Changing an antibody Fv against a bacterial DNA polymerase beta domain protein

The target is a bacterial DNA polymerase beta domain protein region.

Target sequence: MSVDLQSVLEILRAHESDLRRLGVAHAVVFGSVARGEVRAGGDIEVLIDLDEKRPVGIFEYARLKLYVNGLFNIPIEVVNRRTLRPLLEAGILHDTVHAF

Starting Fv, numbered sequentially along each chain: VH: QVQLVQSGAEVKKPGASVKVSCKASGYTFTRYLMHWVRQAPGQGLEWIGYIDLDDGQTYYNQKFKNRVTMTRDTSTSTAYMELSRLRSEDTAVYYCARHVVAPPTLAFAMDIWGQGTTLTVSS VL: DIQMTQSPSSLSASVGDRVTITCKASQSLTYLDENDLNWYQQKPGKAPKLLIYAASNLQSGVPSRFSGSGSGTDFTLTISPVQAEDFATYYCQQFYSPQSTFGAGTKLELK

Structure prediction before any mutation:
Amino acid sequence: MSVDLQSVLEILRAHESDLRRLGVAHAVVFGSVARGEVRAGGDIEVLIDLDEKRPVGIFEYARLKLYVNGLFNIPIEVVNRRTLRPLLEAGILHDTVHAF
Amino acid sequence: QVQLVQSGAEVKKPGASVKVSCKASGYTFTRYLMHWVRQAPGQGLEWIGYIDLDDGQTYYNQKFKNRVTMTRDTSTSTAYMELSRLRSEDTAVYYCARHVVAPPTLAFAMDIWGQGTTLTVSS
Amino acid sequence: DIQMTQSPSSLSASVGDRVTITCKASQSLTYLDENDLNWYQQKPGKAPKLLIYAASNLQSGVPSRFSGSGSGTDFTLTISPVQAEDFATYYCQQFYSPQSTFGAGTKLELK
């Protein structure tokens, strides 16, 4: 099963209201999908910004990760921007596409 | 085929420790949480805790938090639960279970369960 | 901890009957407009099997004779009509709190 950038963006945008209810302020696609390197069996990589006005604890964050995981039929990695180390963040931000 | 296969039965004395394994197959191990639940003879189900198989973060039932450790080995797709300072009341069947949330719902559920590991603690 | 009270603790039924099992939570289980209440079936010597999640959603592969209803603190599992393979113990579970808890179980026996 292969997934391209447009398909990923459409799914994320279609679920924007639920993602915001779960505490997501922004969702950004990065990595190979964002670079247009679509292939079967590839991982989807999404960077999220959490709404600073809403507390999202460990339990709430687990629900968010599992929800996003259930939106796609291939592996997806959800990365919280606030936990990124500065060197990794710079590399990730080079090739990003905003869903919302 | 999605399945969870647990390690075999254990007999322990009070004060000892036990480590139960749960090997996953048929799905992407690190994309889910793993729960541990026990059932004493003739009793109901008791939740012990979970581990996030991606990052290793754990959340324990307060009753067990000083005696339980949950770990995982992503290279073998295996989750572990260790219970220390065993007592006779720890005699139970111990289950691992996969955690899901399926859109459009936001609810947690345990959809796939291991076969159970019987622990007997006796002096 | 959220306490889950199931009733009855046991009941007898014949094949073809309608059976209702209730589960009451010590506080509301509503989170983001959903009820974090699940139902499981367990047969002797076997692991539990998920039947219903989010109060009313039927798990894939579960027969439509099982249904769940309720909200907030009061929930019901209904089996109609009861079949021979349905004689088992049923548990409700809340996952609203990180400290998940189960009801004490309801044993459904052949009359």
């Amino acid at each position: 099963m292969s997934v391209d950038l447009q398909s990923v963006l459409e799914i994320l945008r279609a679920h924007e209201s639920d993602l915001r209810r779960l505490g997501v302020a922004h969702a950004v696609v990065f990595g190979s999908v964002a670079r247009g390197e679509v292939r079967a069996g590839g991982d989807i990589e999404v960077l999220i910004d959490l709404d600073e006005k809403r507390p999202v604890g460990i339990f709430e964050y687990a629900r968010l990760k599992l929800y996003v995981n259930g939106l796609f039929n291939i592996p997806i990695e959800v990365v919280n921007r606030r936990t990124l180390r500065p060197l990794l963040e710079a590399g990730i931000l080079h090739d990003t596409v905003h869903a919302f | 085929q999605v399945q969870l296969v647990q390690s075999g039965a254990e007999v322990k004395k009070p004060g000892a420790s036990v480590k139960v394994s749960c090997k996953a197959s048929g799905y992407t191990f690190t994309r889910y949480l793993m729960h541990w639940v026990r059932q004493a003879p003739g009793q109901g189900l008791e939740w012990i805790g979970y581990i996030d198989l991606d990052d290793g973060q754990t959340y324990y039932n307060q009753k067990f938090k000083n005696r339980v450790t949950m770990t995982r080995d992503t290279s073998t797709s295996t989750a572990y639960m260790e219970l220390s300072r065993l007592r006779s009341e720890d005699t139970a069947v111990y289950y691992c279970a996969r955690h899901v949330v399926a859109p459009p719902t936001l609810a947690f559920a345990m959809d796939i369960w291991g076969q159970g590991t019987t622990l007997t603690v006796s002096s | 901890d959220i306490q889950m009270t199931q009733s009855p603790s046991s009941l007898s039924a014949s094949v073809g009957d309608r059976v209702t099992i209730t589960c009451k939570a010590s506080q509301s289980l509503t989170y983001l407009d959903e009820n974090d209440l699940n139902w499981y079936q367990q047969k002797p010597g076997k692991a539990p099997k998920l039947l219903i999640y989010a109060a009313s959603n039927l798990q894939s592969g579960v027969p439509s004779r099982f249904s769940g209803s309720g909200s907030g603190t009061d929930f019901t599992l209904t089996i109609s009509p009861v079949q021979a393979e349905d004689f088992a113990t049923y548990y409700c579970q809340q996952f609203y709190s990180p400290q998940s808890t189960f009801g004490a179980g309801t044993k459904l026996e052949l009359k």

All structures and outcomes here are computed predictions, and none has been tested at the bench.

Introduced together in trial 1, heavy Y50L + P103R + L106F are a predicted improvement for binding. In CDR-H3, heavy R103 keeps the proline's contacts with target Y67, G70 and L71 and adds a hydrogen bond to the G70 backbone. Heavy F106 retains the leucine's packing against target L22 and Y67 and its backbone hydrogen bond to R63, while the larger ring also reaches target D18 and R21.

In CDR-H2, heavy L50 gives up the tyrosine's contact with target F59. Heavy D54 loses its salt bridge to target K65, and heavy Y59 picks up target I58. The CDR-H3 gains plausibly outweigh the losses, but no single change can take the credit. This design becomes the reference, the one that new changes are made on and compared with.

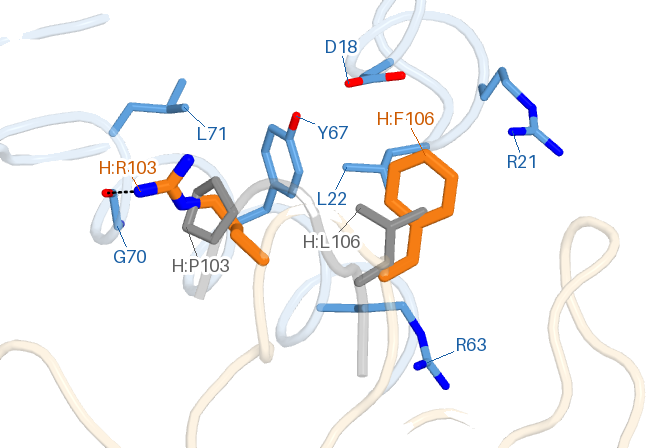
Heavy L106F and P103R with target R21, L22, Y67 and G70, showing old side chains in gray, new ones in orange and target residues in blue. Dashes in these pictures mark polar contacts in a single prediction; the text follows the consensus of the predictions, so the two can differ.

Trial 2 is mutant light Y31W, and predicted target binding is greatly diminished. The CDR-L1 tyrosine lies against target E60 and R63, whereas the tryptophan variant cannot be placed reliably on the target. The bulkier ring may not fit there. The tyrosine stays.

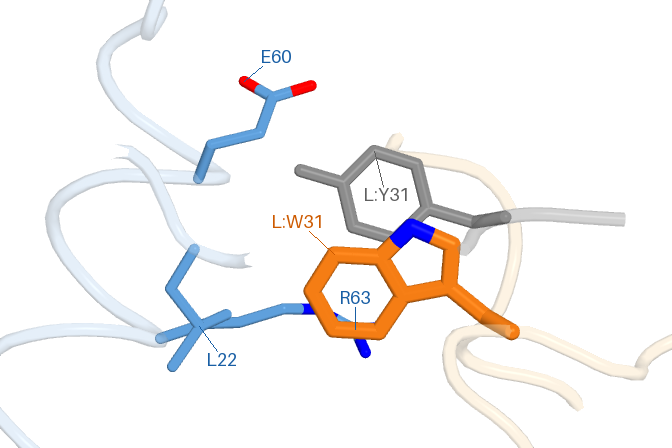
Light Y31W with target L22, E60 and R63.

The predicted binding verdict for trial 3, heavy H99Y: worsened. This CDR-H3 histidine touches target L66, and with tyrosine the binding mode becomes uncertain. Heavy L33, V101 and F108 also gather around that leucine, so crowding is a reasonable guess. The change is dropped.

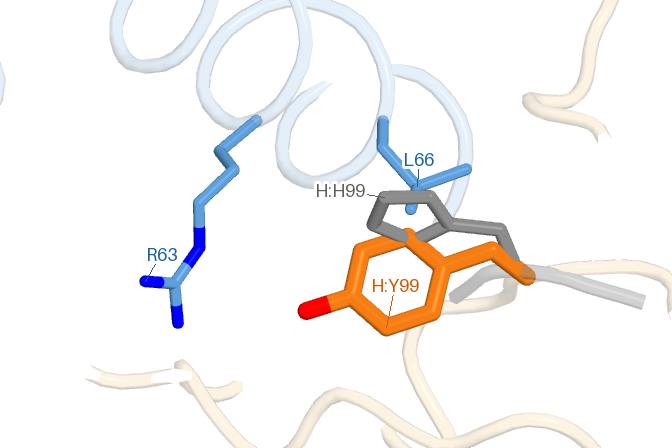
Heavy H99Y with target R63 and L66.

Introduced in trial 4, light L32V is a setback for predicted binding. The CDR-L1 leucine rests against target R21 and hydrogen bonds to it through its own backbone. The valine variant gives no dependable complex, perhaps because a shorter, beta-branched side chain reaches less far or shifts the loop. The reference keeps leucine.

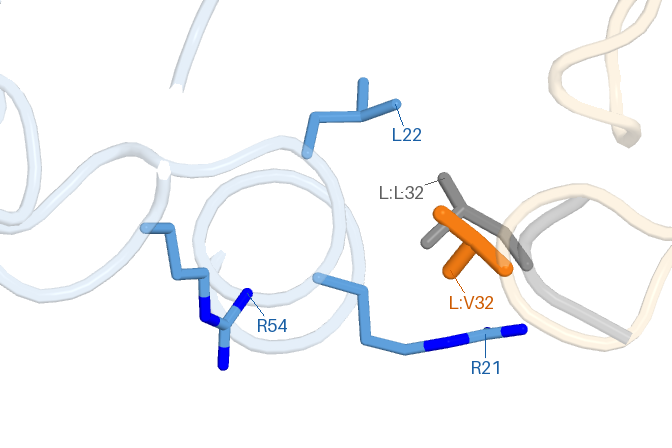
Light L32V with target R21, L22 and R54.

With mutant heavy Y59F in trial 5, predicted target binding is roughly preserved. The CDR-H2 tyrosine contacts target I58, and phenylalanine contacts both target I58 and F59. The hydroxyl looks dispensable, but the added packing brings no clear benefit, so the change is not carried forward.

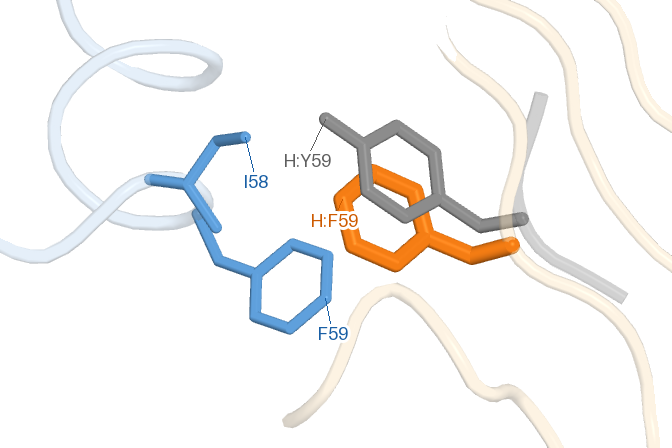
Heavy Y59F with target I58 and F59.

For heavy F106N in trial 6, the computed binding verdict is much worse. The phenylalanine spans target D18, R21, L22 and Y67, and with asparagine there is no trustworthy pose. A small polar amide probably cannot replace a ring lying across leucine, tyrosine and the carbon stems of charged side chains. The reference stands.

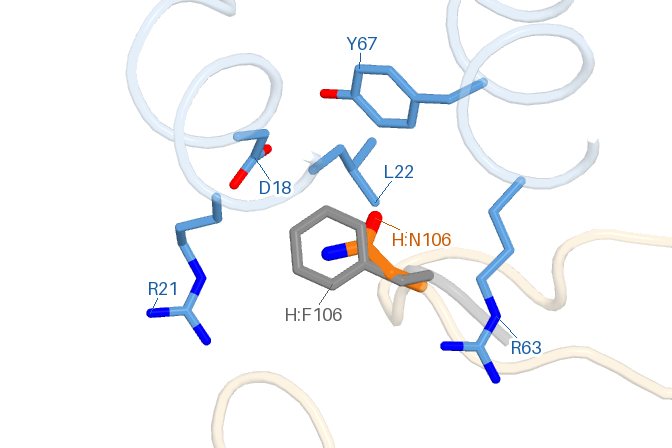
Heavy F106N with target D18, R21, L22, R63 and Y67.

Introduced together in trial 7, heavy V101F + heavy A107W + light D33Y are a large setback for predicted binding. In the reference, heavy V101 nestles against target R63, L66 and Y67, heavy A107 only grazes target R63, and light D33 forms a salt bridge with target R21. The variant's placement is too uncertain to read contacts from. Extra bulk in CDR-H3 and the missing charge are both suspects, and none of the changes is kept.

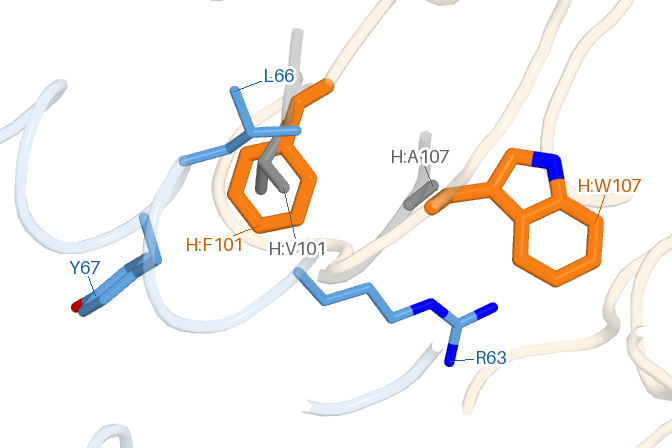
Heavy V101F and A107W with target R63, L66 and Y67.

Trial 8 is mutant heavy R31N, and predicted target binding is greatly enhanced. In the reference, this CDR-H1 arginine engages only target N69, without the salt bridge to target D43 that it has in the starting design. Asparagine still packs against target N69 and bonds to it through its own backbone. It trades the arginine's hydrogen bond to the N69 backbone for bonds to the backbone of target I74 and I76.

Nearby, heavy T28 gains a hydrogen bond to the target N73 backbone and a contact with target I74, while heavy Y59 lets go of target I58. The likely explanation is that a short amide, able to both donate and accept hydrogen bonds, matches exposed main chain better than a long, flexible arginine. This is the new reference.

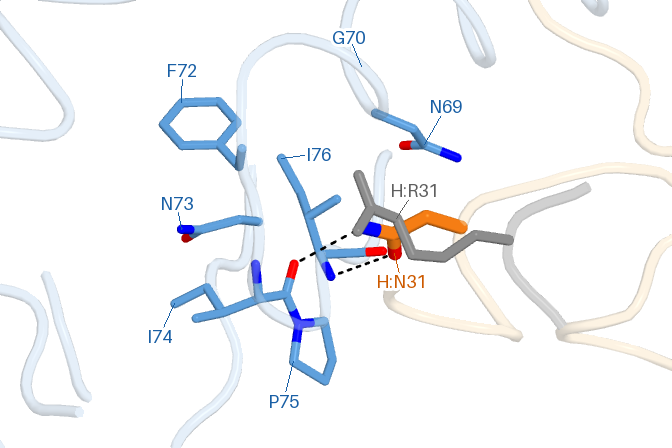
Heavy R31N with target N69, N73, I74, P75 and I76.

The predicted binding verdict for trial 9, heavy F106P: sharply worsened. Proline removes the ring that covers target L22 and Y67, and no convincing complex emerges. It also lacks a backbone NH and restricts the loop, which could disturb the main-chain hydrogen bond to target R63. Since asparagine does badly too, loss of the ring may be explanation enough. Phenylalanine stays.

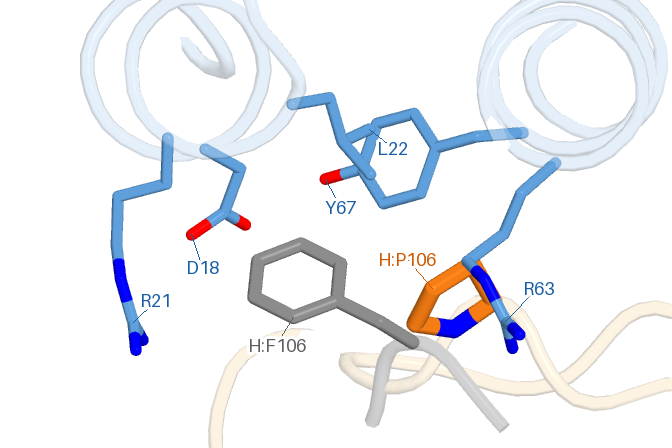
Heavy F106P laid onto the earlier design's pose, with target D18, R21, L22, R63 and Y67.

Introduced in trial 10, heavy L33F is an improvement for predicted binding. The CDR-H1 leucine touches only target L66, while phenylalanine reaches target A62 as well. Those residues lie a helical turn apart, and the small alanine presumably leaves room for a ring to settle over a nonpolar patch. The change joins the reference.

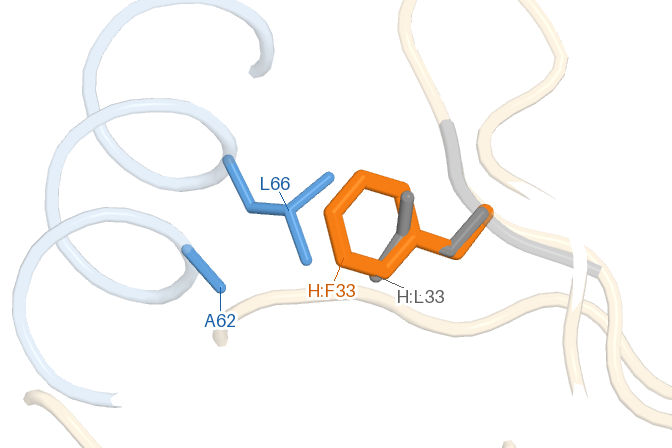
Heavy L33F with target A62 and L66.

With mutant light L32K in trial 11, modelled target binding is strongly diminished. Lysine retains the leucine's packing with target R21 and L22 and its backbone hydrogen bond, and even adds a bond to the R21 backbone. Heavy D54 also regains its salt bridge with target K65. However, the new positive charge sits close to target R54, and repulsion probably outweighs those gains. Leucine is retained.

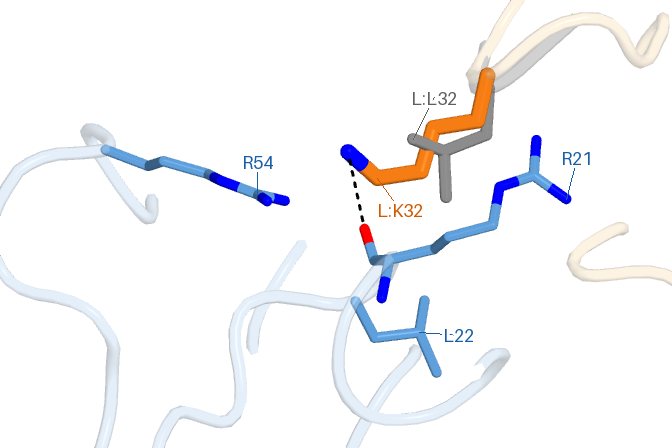
Light L32K with target R21, L22 and R54.

For heavy V101L + light L32G + light D33G in trial 12, the computed binding verdict is far worse. Heavy L101 meets the same target residues as valine. The light chain glycines keep the backbone hydrogen bond to target R21 but lose the salt bridge and the packing against target R21 and L22. Heavy T28 and N31 also lose their hold on target N73 and I74, though contacts appear at target K65 and F59. Stripping and loosening CDR-L1 is a plausible cause, but the heavy chain change cannot be cleared. The reference is unchanged.

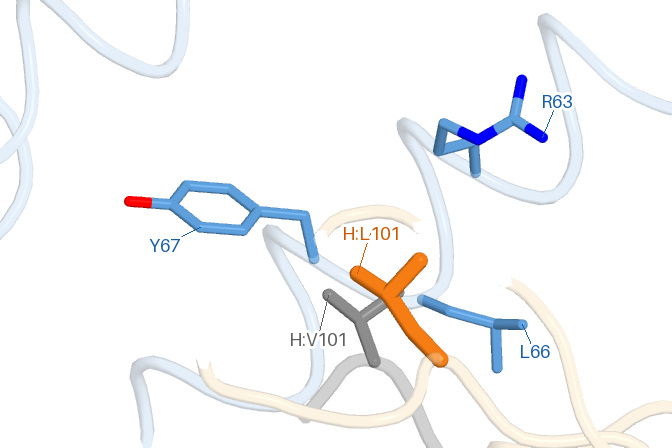
Heavy V101L with target R63, L66 and Y67.

Introduced together in trial 13, heavy N31K + heavy H99L + light Y31D are a major setback for predicted binding. Heavy K31 bonds to the backbone of target N69 and F72 instead of I74 and I76, and heavy T28 comes away from target N73 through P75. Heavy L99 still touches target L66. Light D31 exchanges the tyrosine's packing against target E60 and R63 for a salt bridge to R63. The CDR-H1 losses fit the idea that a short amide suits that spot better than a long cation, although this trial does not isolate them. All three changes are discarded.

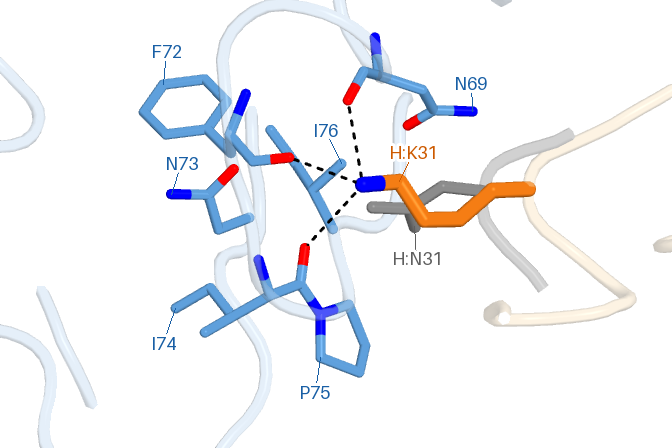
Heavy N31K with target N69, F72, I74 and I76.

Trial 14 is mutant heavy V101M + F106Q + A107E, and expected target binding is greatly diminished. These CDR-H3 positions normally face target R63, with the valine and phenylalanine also covering target Y67. Glutamate might look like a partner for that arginine, but the variant has no reliable docking geometry. Losing the ring at heavy 106 again is a likely contributor, though it cannot be separated from the other changes. The reference holds.

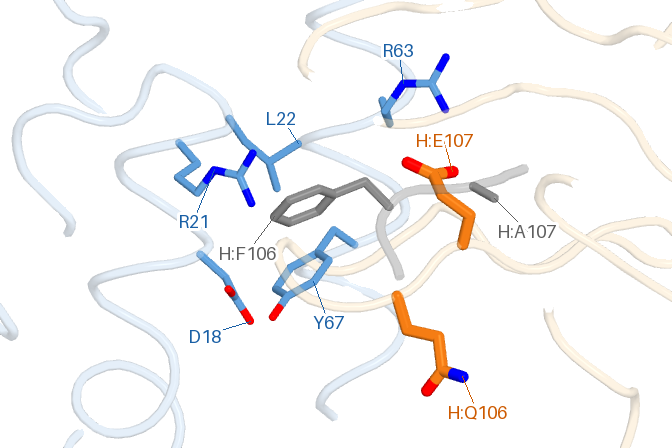
Heavy F106Q and A107E laid onto the earlier design's pose, with target R21, L22, R63 and Y67.

The predicted binding verdict for trial 15, light S97G: severely worsened. The CDR-L3 serine sits against target F59, which glycine hardly brushes. Light P98 also loses target F59, and light Y96 loses its backbone hydrogen bond to target R63. With both neighbours affected, the serine seems to help maintain a loop shape that flexible glycine does not. Serine stays.

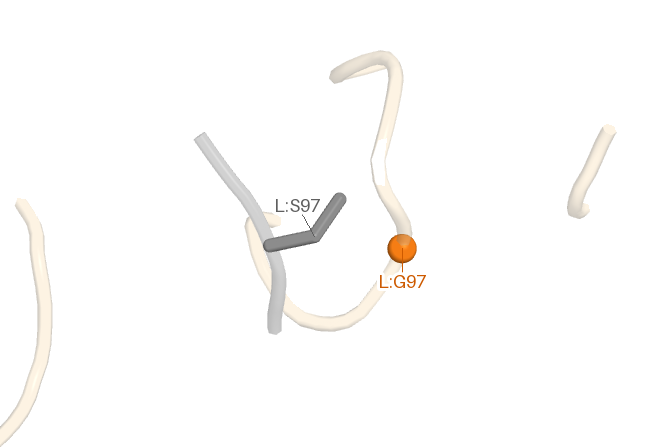
Light S97G with the old binder laid onto the new pose and no target residue close enough to be drawn.

The best design overall is the reference from trial 10, carrying heavy R31N + L33F + Y50L + P103R + L106F and an unchanged light chain. Its predicted binding is far better than the starting design's, and its interface is modelled with confidence.

Final sequence: VH: QVQLVQSGAEVKKPGASVKVSCKASGYTFTNYFMHWVRQAPGQGLEWIGLIDLDDGQTYYNQKFKNRVTMTRDTSTSTAYMELSRLRSEDTAVYYCARHVVARPTFAFAMDIWGQGTTLTVSS VL: DIQMTQSPSSLSASVGDRVTITCKASQSLTYLDENDLNWYQQKPGKAPKLLIYAASNLQSGVPSRFSGSGSGTDFTLTISPVQAEDFATYYCQQFYSPQSTFGAGTKLELK

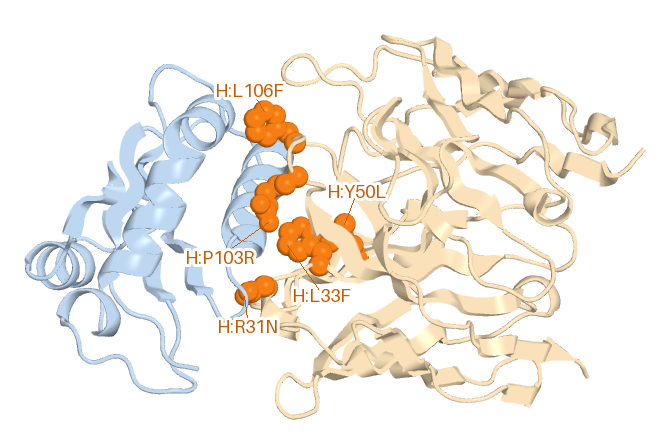
The whole final complex, with the target in pale blue, the binder in pale orange and side chains that differ from the start as orange spheres.

The predictions favor a binder that covers the target helix from A62 to L71 with closely fitted, largely nonpolar side chains. Phenylalanines at heavy 33, 106 and 108 do much of this, alongside heavy V101 and H99. Around that core, they favor hydrogen bonds to the target's main chain, especially from asparagine at heavy 31, with others from heavy T28 and R103. Aspartates meet the target's positive charges: heavy D52 pairs with target K65, light D33 with target R21, and light D36 with target R63. The light chain does best keeping Y31, L32 and S97.

The predictions disfavor a polar residue or proline at heavy 106, larger rings at heavy 99 or light 31, and a long cation at heavy 31. They also argue against glycine at light 97 and against replacing light L32 with either a shorter valine or a positive charge next to target R54.